Engineer: The target is the ferric uptake regulation protein of Pseudovibrio exalbescens: MFDGKAILKQAGLRVTPQRLAVISILERATDHPKASEVLQRAHKIDDTLSNSTVYRTLYLLEQAGMITRTVTLGESARFKLVGKSGYEQLVDVETGETLEIASEELQLLRARLLREIGYDVVSHRSIVRARRLAVK

The starting nanobody, numbered sequentially along its chain, is: QVQLVEYGGGSVQAGGYLRLSCVASGSISSLDFMGWYRQAPGKERELVASILSDGSTYYADSVKGRFTISRDNAKNTVYLQMNSLKPEDTAVYYCAAERLRGGGSSYWGQGTQVTVSS

Structure prediction before any mutation:
Amino acid sequence: MFDGKAILKQAGLRVTPQRLAVISILERATDHPKASEVLQRAHKIDDTLSNSTVYRTLYLLEQAGMITRTVTLGESARFKLVGKSGYEQLVDVETGETLEIASEELQLLRARLLREIGYDVVSHRSIVRARRLAVK
Amino acid sequence: QVQLVEYGGGSVQAGGYLRLSCVASGSISSLDFMGWYRQAPGKERELVASILSDGSTYYADSVKGRFTISRDNAKNTVYLQMNSLKPEDTAVYYCAAERLRGGGSSYWGQGTQVTVSS
Repeated sequence: MFDGKAILKQAGLRVTPQRLAVISILERATDHPKASEVLQRAHKIDDTLSNSTVYRTLYLLEQAGMITRTVTLGESARFKLVGKSGYEQLVDVETGETLEIASEELQLLRARLLREIGYDVVSHRSIVRARRLAVK
Repeated sequence: QVQLVEYGGGSVQAGGYLRLSCVASGSISSLDFMGWYRQAPGKERELVASILSDGSTYYADSVKGRFTISRDNAKNTVYLQMNSLKPEDTAVYYCAAERLRGGGSSYWGQGTQVTVSS
């Protein structure tokens, strides 16, 4: 479970109810929502949330490495929370292809190791550069 | 409906500068987001700079300190001043805008080529 206060503090951002709403929408999303969808869903929590607050929060989180942006020409940008569901981004160094790898075991190990040194994991950004093993 | 048209692209030597303009067919005061994306051959499209309706600006790390986004509501135009250009800045630059009201709308220009020769 993501802790929205911890995500904001790790990003160096003041904790506000509006920013927590945006993070909660991204955490719960089963899709990669657009900013308009984030606003629409967040309005069910707080109908006074402004358009500029949604965009500002998304960009601050992106600059802090807490969310990623995906852009398709002709369409609105889409966003996802980094480290949601324990995804690791694999980059194949020979082809440039990317994959998302999920592992509960890796999430638990990361949490344990950081706890051993006195930290509670809030979020992570992980990129693994690798090459395909030789085909047998 | 908003139409966006980019101007100001072209070829320049490294260390040079260009100013891109994005002219909208209607008022930009209702747009929540305006920004510039770029895409080099074989690379992902990336957000270069953006400006929000409240005047807040954001820049990709690769262009901070070199590029400046601004807007002129009276002229319905958004500008990207690109200084200290590098060959890595070579790309097609697209103006984009979004309006969140009414379920959301996005608008894109056709793109303008920027080429920086070493």

Analyst: Every structure and binding outcome here comes from prediction, with nothing measured.

Engineer: Binder S50, in CDR2, only grazes target Y59. What does S50R do?

Analyst: Predicted affinity falls sharply, and the variant has no reliable pose. Arginine may be too bulky here, or its charge may clash with nearby target R69. The starting design remains the incumbent.

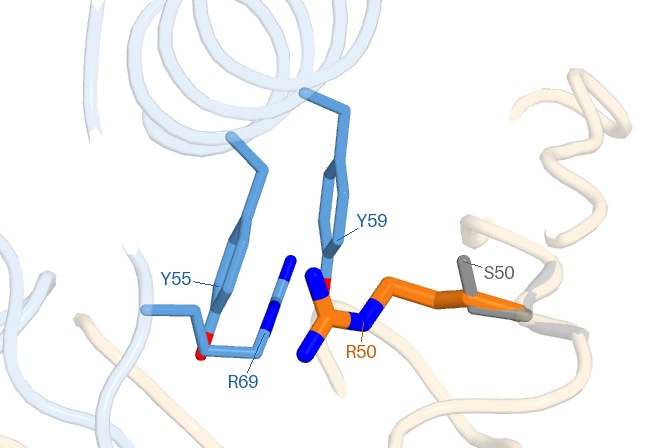
S50R overlaid on the incumbent's pose, with the old side chain gray, the new one orange, and target Y55, Y59 and R69 blue. Each close-up shows one of several predicted models, with close polar atoms joined by dashes; a bond that most other predictions lack is treated as absent in the text.

Engineer: What about G104A in CDR3, where the glycine brushes target S36?

Analyst: The calculation strongly disfavors it and cannot place the binder confidently. The loop may need a backbone shape that glycine adopts more easily.

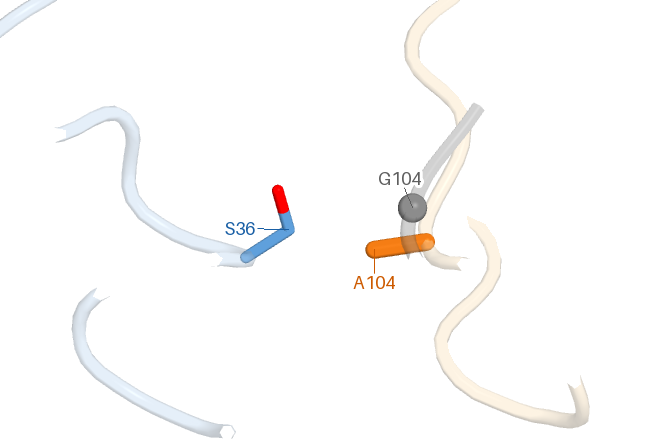
G104A beside target S36.

Engineer: Binder L100, also in CDR3, rests against target A35, S36, L39, N51 and Y55. How does L100W fare?

Analyst: Predicted affinity rises greatly, and this variant becomes the incumbent. Tryptophan meets the same residues, probably filling the space among them more fully. Elsewhere, binder S50 gains a hydrogen bond to target Y55, binder Y58 packs against that same ring, and the backbone of binder Y59 bonds to target Y59. Binder D32 loses contact with target N51, and binder D54 loses its salt bridge to target R56.

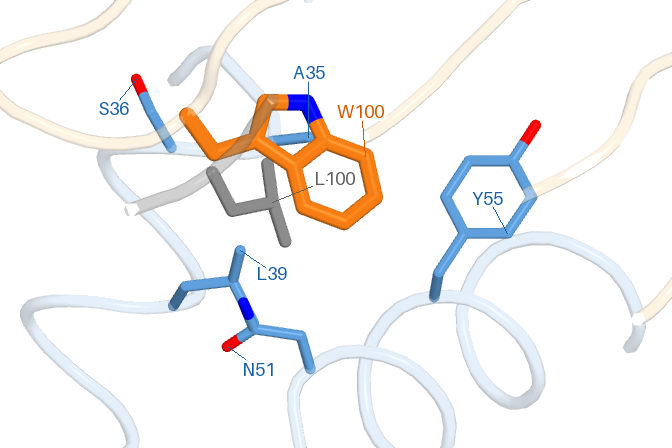
L100W among target A35, S36, L39, N51 and Y55.

Engineer: The backbone of binder G103, in CDR3, hydrogen-bonds to target K34 and S36. What happens with G103R?

Analyst: It is predicted to be very damaging, and no dependable pose emerges. Arginine could distort the turn that makes those bonds, or bring positive charge too near target K34.

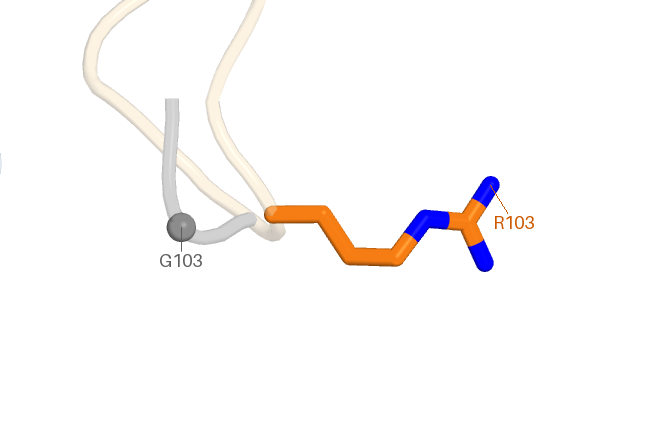
G103R overlaid on the incumbent's pose, with no target residue close enough to draw.

Engineer: And W100N, replacing the ring that lies against target A35, S36, L39, N51 and Y55?

Analyst: Predicted affinity drops steeply, leaving the binding geometry uncertain. A small polar amide presumably cannot supply the nonpolar surface that leucine offers and tryptophan extends.

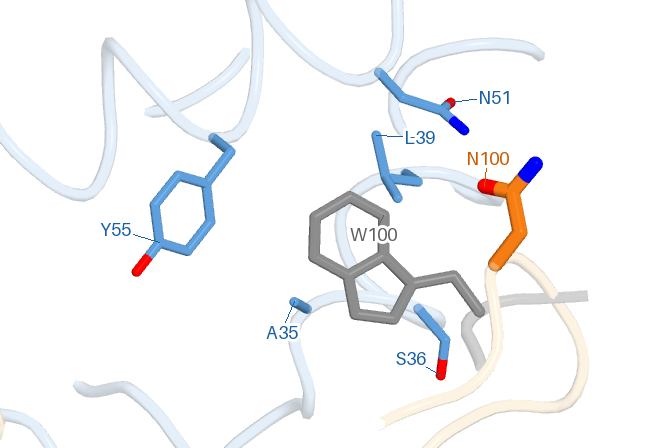
W100N overlaid on the incumbent's pose, with target A35, S36, L39, N51 and Y55.

Engineer: Binder S106, in CDR3, hydrogen-bonds to the backbone of target G74 and S76 and packs against target E75 and S76. What does S106D give?

Analyst: The mutation is heavily disfavored by the calculation, with no trustworthy pose. Aspartate's negative charge is probably unwelcome beside target E75 and the loop's backbone carbonyls.

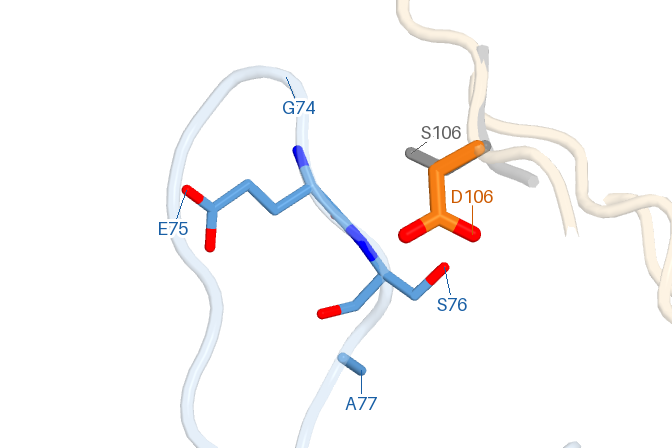
S106D overlaid on the incumbent's pose, with target G74, E75, S76 and A77.

Engineer: With tryptophan at binder position 100, G104 lightly touches target K34 and S36. How does G104A do in this setting?

Analyst: Again it is predicted to be highly damaging, and the pose is unresolved. Such faint contacts explain little, so a need for glycine in the loop itself seems likelier.

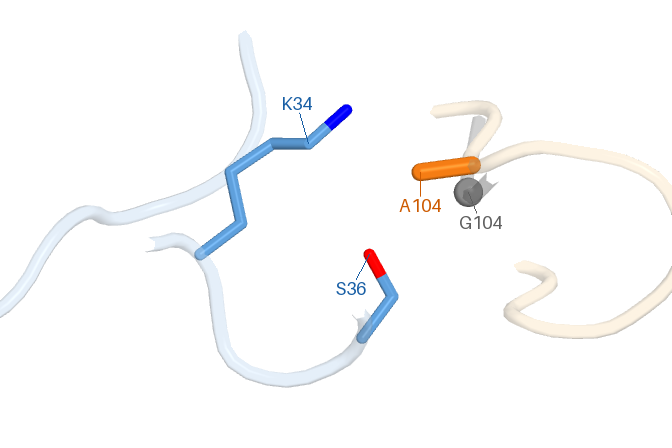
G104A overlaid on the incumbent's pose, with target K34 and S36.

Engineer: Its CDR3 neighbor S105 just reaches target S76. What about S105P?

Analyst: There is a large fall in predicted affinity, and no convincing pose. Proline restricts the backbone and removes an amide hydrogen, either of which could upset the loop.

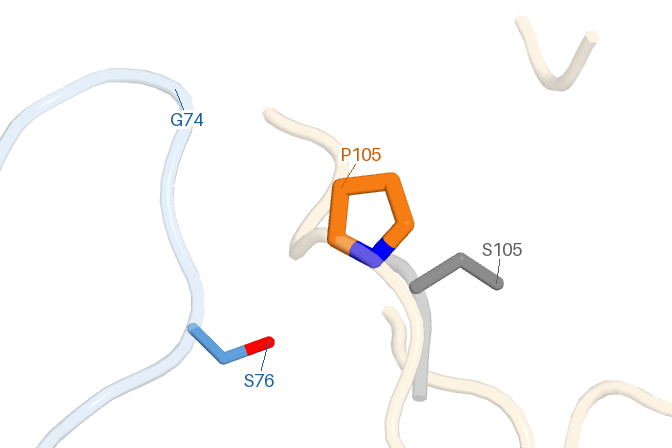
S105P overlaid on the incumbent's pose, with target G74 and S76.

Engineer: Binder Y58, in CDR2, lies against target Y55, R56 and Y59. How does Y58R compare?

Analyst: The calculation strongly disfavors it. Of those partners, arginine keeps only target Y59. Hydrogen bonds from binder S50 to target Y55 and binder K64 to target Y59 disappear, as does binder R45's contact with target V71. This patch likely suits an aromatic ring better than a positive charge beside target R56.

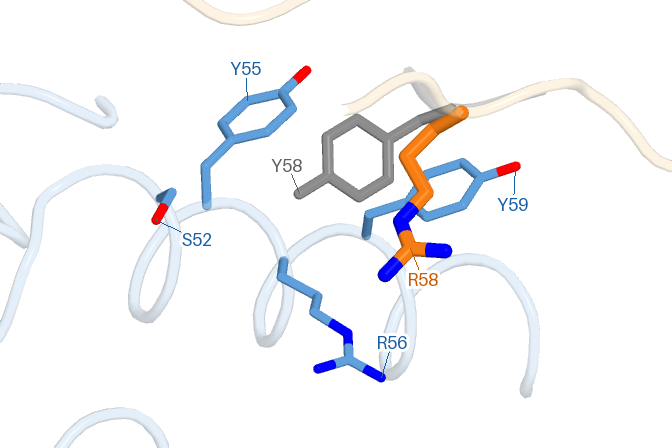
Y58R with target S52, Y55, R56 and Y59.

Engineer: Binder L52, in CDR2, contacts target S52 and Y55. What follows from L52Y?

Analyst: Predicted affinity falls a long way. The pose shifts, with tyrosine packing against target Y59 and hydrogen-bonding to target R69. Binder D54 trades its bond to target S52 for a salt bridge with target R56, while binder F33's packing and S50's hydrogen bond to target Y55 are lost. The larger ring seems to push the binder out of its fit around that tyrosine.

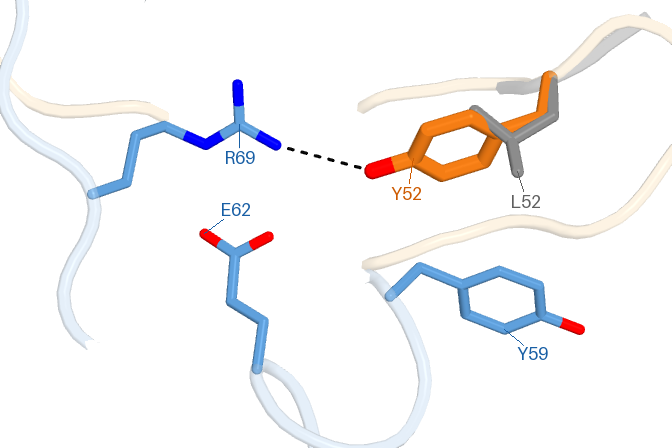
L52Y with the old binder overlaid on the new pose, showing target Y59, E62 and R69.

Engineer: What about S106A, which removes the hydroxyl from the serine that bonds to the backbone of target G74 and S76?

Analyst: It is predicted to be advantageous, and joins L100W in the incumbent. Alanine gives up those bonds but still packs against target E75 and S76. The bonds may not repay the cost of stripping water from the hydroxyl. Together with the aspartate result, this suggests a preference for a small, uncharged side chain.

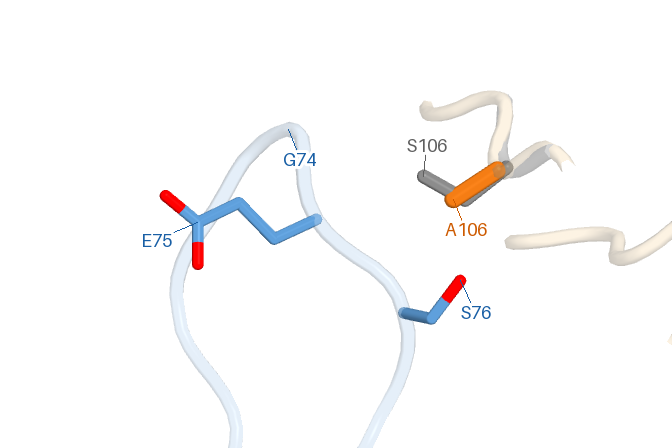
S106A beside target G74, E75 and S76.

Engineer: Binder W100 still contacts target A35, S36, L39, N51 and Y55. What does the reversal, W100L, do now?

Analyst: Predicted affinity falls, so tryptophan stays. Leucine reaches the same residues, and binder D32 picks up contacts with target N51 and Y55. However, binder L52 leaves target S52, binder Y58 leaves target Y55, and binder Y59 loses its backbone bond to target Y59. Tryptophan may therefore help seat CDR2 as well as fill its own site.

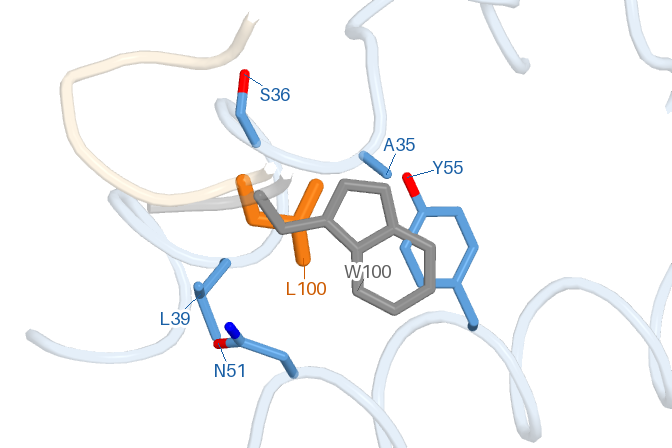
W100L with the old binder overlaid on the new pose, showing target A35, S36, L39, N51 and Y55.

Engineer: Binder Y59, in CDR2, hydrogen-bonds through its backbone to target Y59. How does Y59Q fare?

Analyst: It is predicted to be tolerated, about level with the incumbent, and is not carried forward. The bond persists, presumably because it does not depend on the side chain.

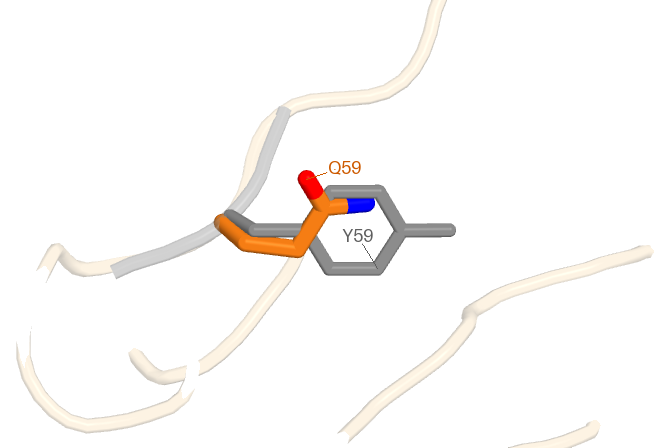
Binder Y59Q, with no target residue close enough to draw.

Engineer: And Y59F, at that same backbone contact?

Analyst: Predicted affinity is essentially unchanged, and the incumbent stands. The backbone bond survives again. Binder R45 loses contact with target V71, apparently at little cost.

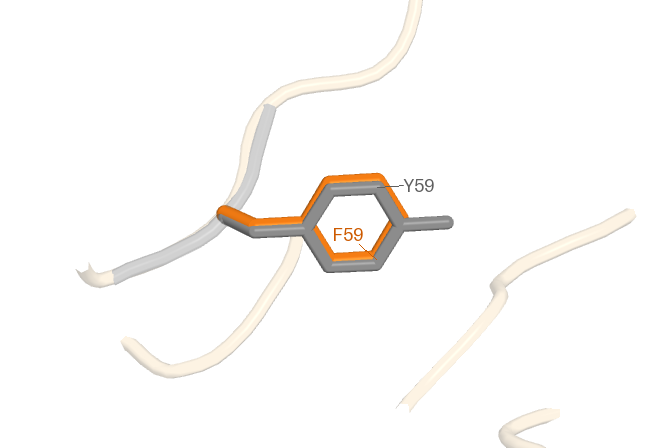
Binder Y59F, with no target residue near enough to show.

Engineer: Binder D54, in CDR2, hydrogen-bonds to target S52. What does D54T do?

Analyst: It is strongly disfavored by the calculation, which finds no reliable pose. Threonine is branched and neutral, so it may miss that bond and lose any attraction to nearby target R56.

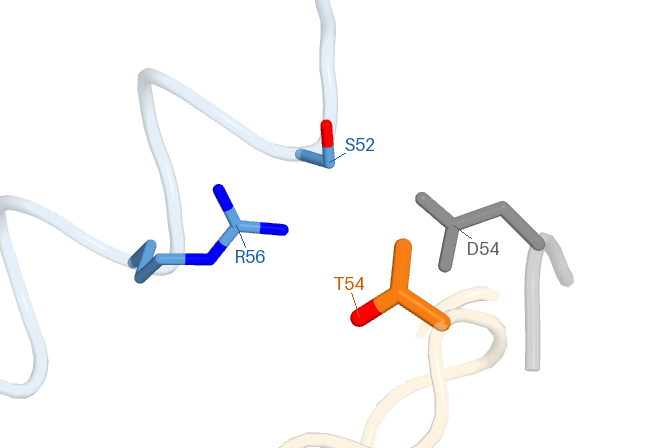
D54T with target S52 and R56.

Engineer: In CDR1, binder F33 leans on target Y55. What about F33K?

Analyst: Predicted affinity drops sharply. Lysine still touches target Y55, but its charge sits close to target R69. Repulsion and the loss of aromatic packing could both contribute.

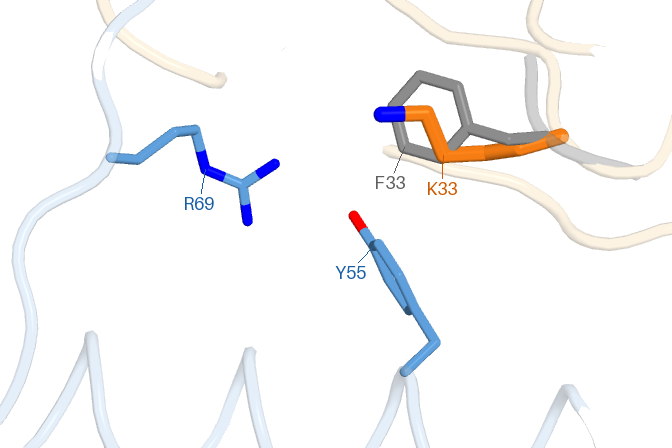
F33K with target Y55 and R69.

Engineer: Y58F takes the hydroxyl off the binder ring that contacts target Y55, R56 and Y59. What is the effect?

Analyst: The calculation has no real preference, so the incumbent keeps tyrosine. Phenylalanine retains the same partners. Set beside the arginine variant, this suggests the ring matters and the hydroxyl is dispensable.

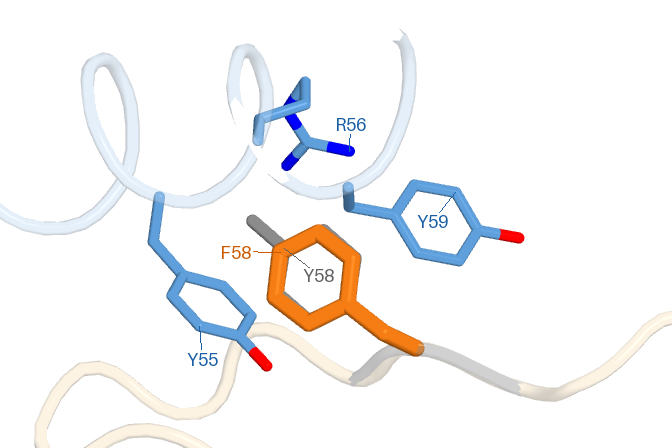
Y58F with the old binder overlaid on the new pose, showing target Y55, R56 and Y59.

Engineer: Binder E98, in CDR3, packs against target S76 and hydrogen-bonds to the backbone of target A77. How does E98T do?

Analyst: The mutation is predicted to be severely damaging, and the binder's placement becomes uncertain. Threonine is probably too short to reach that backbone.

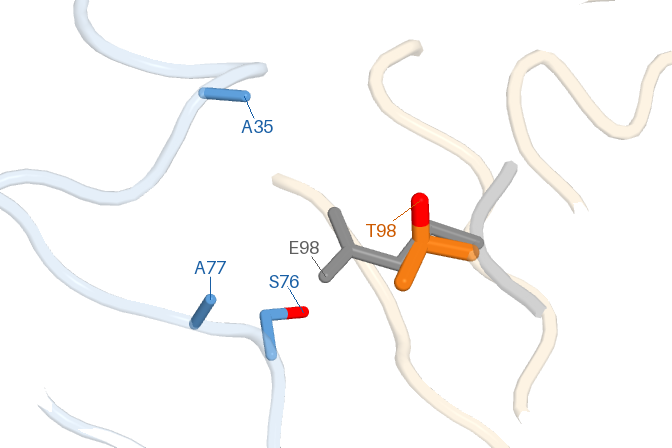
E98T overlaid on the incumbent's pose, with target A35, S76 and A77.

Engineer: Which design comes out best overall?

Analyst: The one carrying L100W and S106A, with a confidently modelled interface and predicted affinity far above the start: QVQLVEYGGGSVQAGGYLRLSCVASGSISSLDFMGWYRQAPGKERELVASILSDGSTYYADSVKGRFTISRDNAKNTVYLQMNSLKPEDTAVYYCAAERWRGGGSAYWGQGTQVTVSS

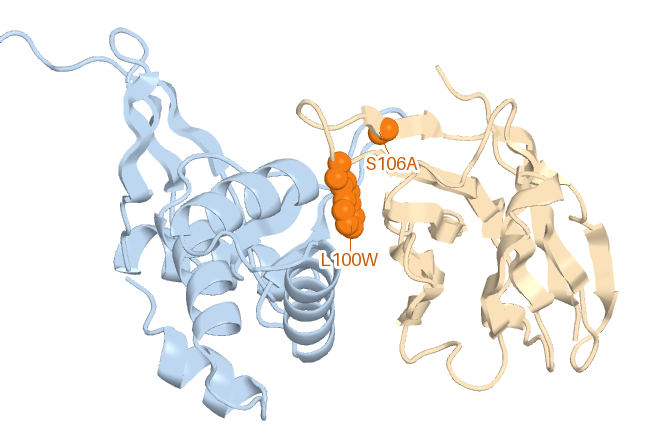
The final complex, with the target pale blue, the binder pale orange, and the L100W and S106A side chains as orange spheres.

Engineer: What does this target want from a binder?

Analyst: The predictions favor a large aromatic side chain at binder position 100, against target A35, S36, L39, N51 and Y55. Around target Y55, they favor binder F33, L52 and either tyrosine or phenylalanine at 58. Binder D54 and E98 supply hydrogen bonds that threonine does not appear to replace, and alanine is the best residue tried at 106, beside target E75. Binder position 59 bonds through its backbone and tolerates glutamine or phenylalanine. Binder framework residues Y37, R45, L47, Y94 and W108 cover the target stretch from R69 to E75, though no variant tests them.

The predictions argue against positive charge at binder positions 33, 50 and 58, negative charge at 106, tyrosine at 52 and a small polar residue at 100. They also favor leaving the CDR3 turn intact, with glycines at 103 and 104 and no proline at 105.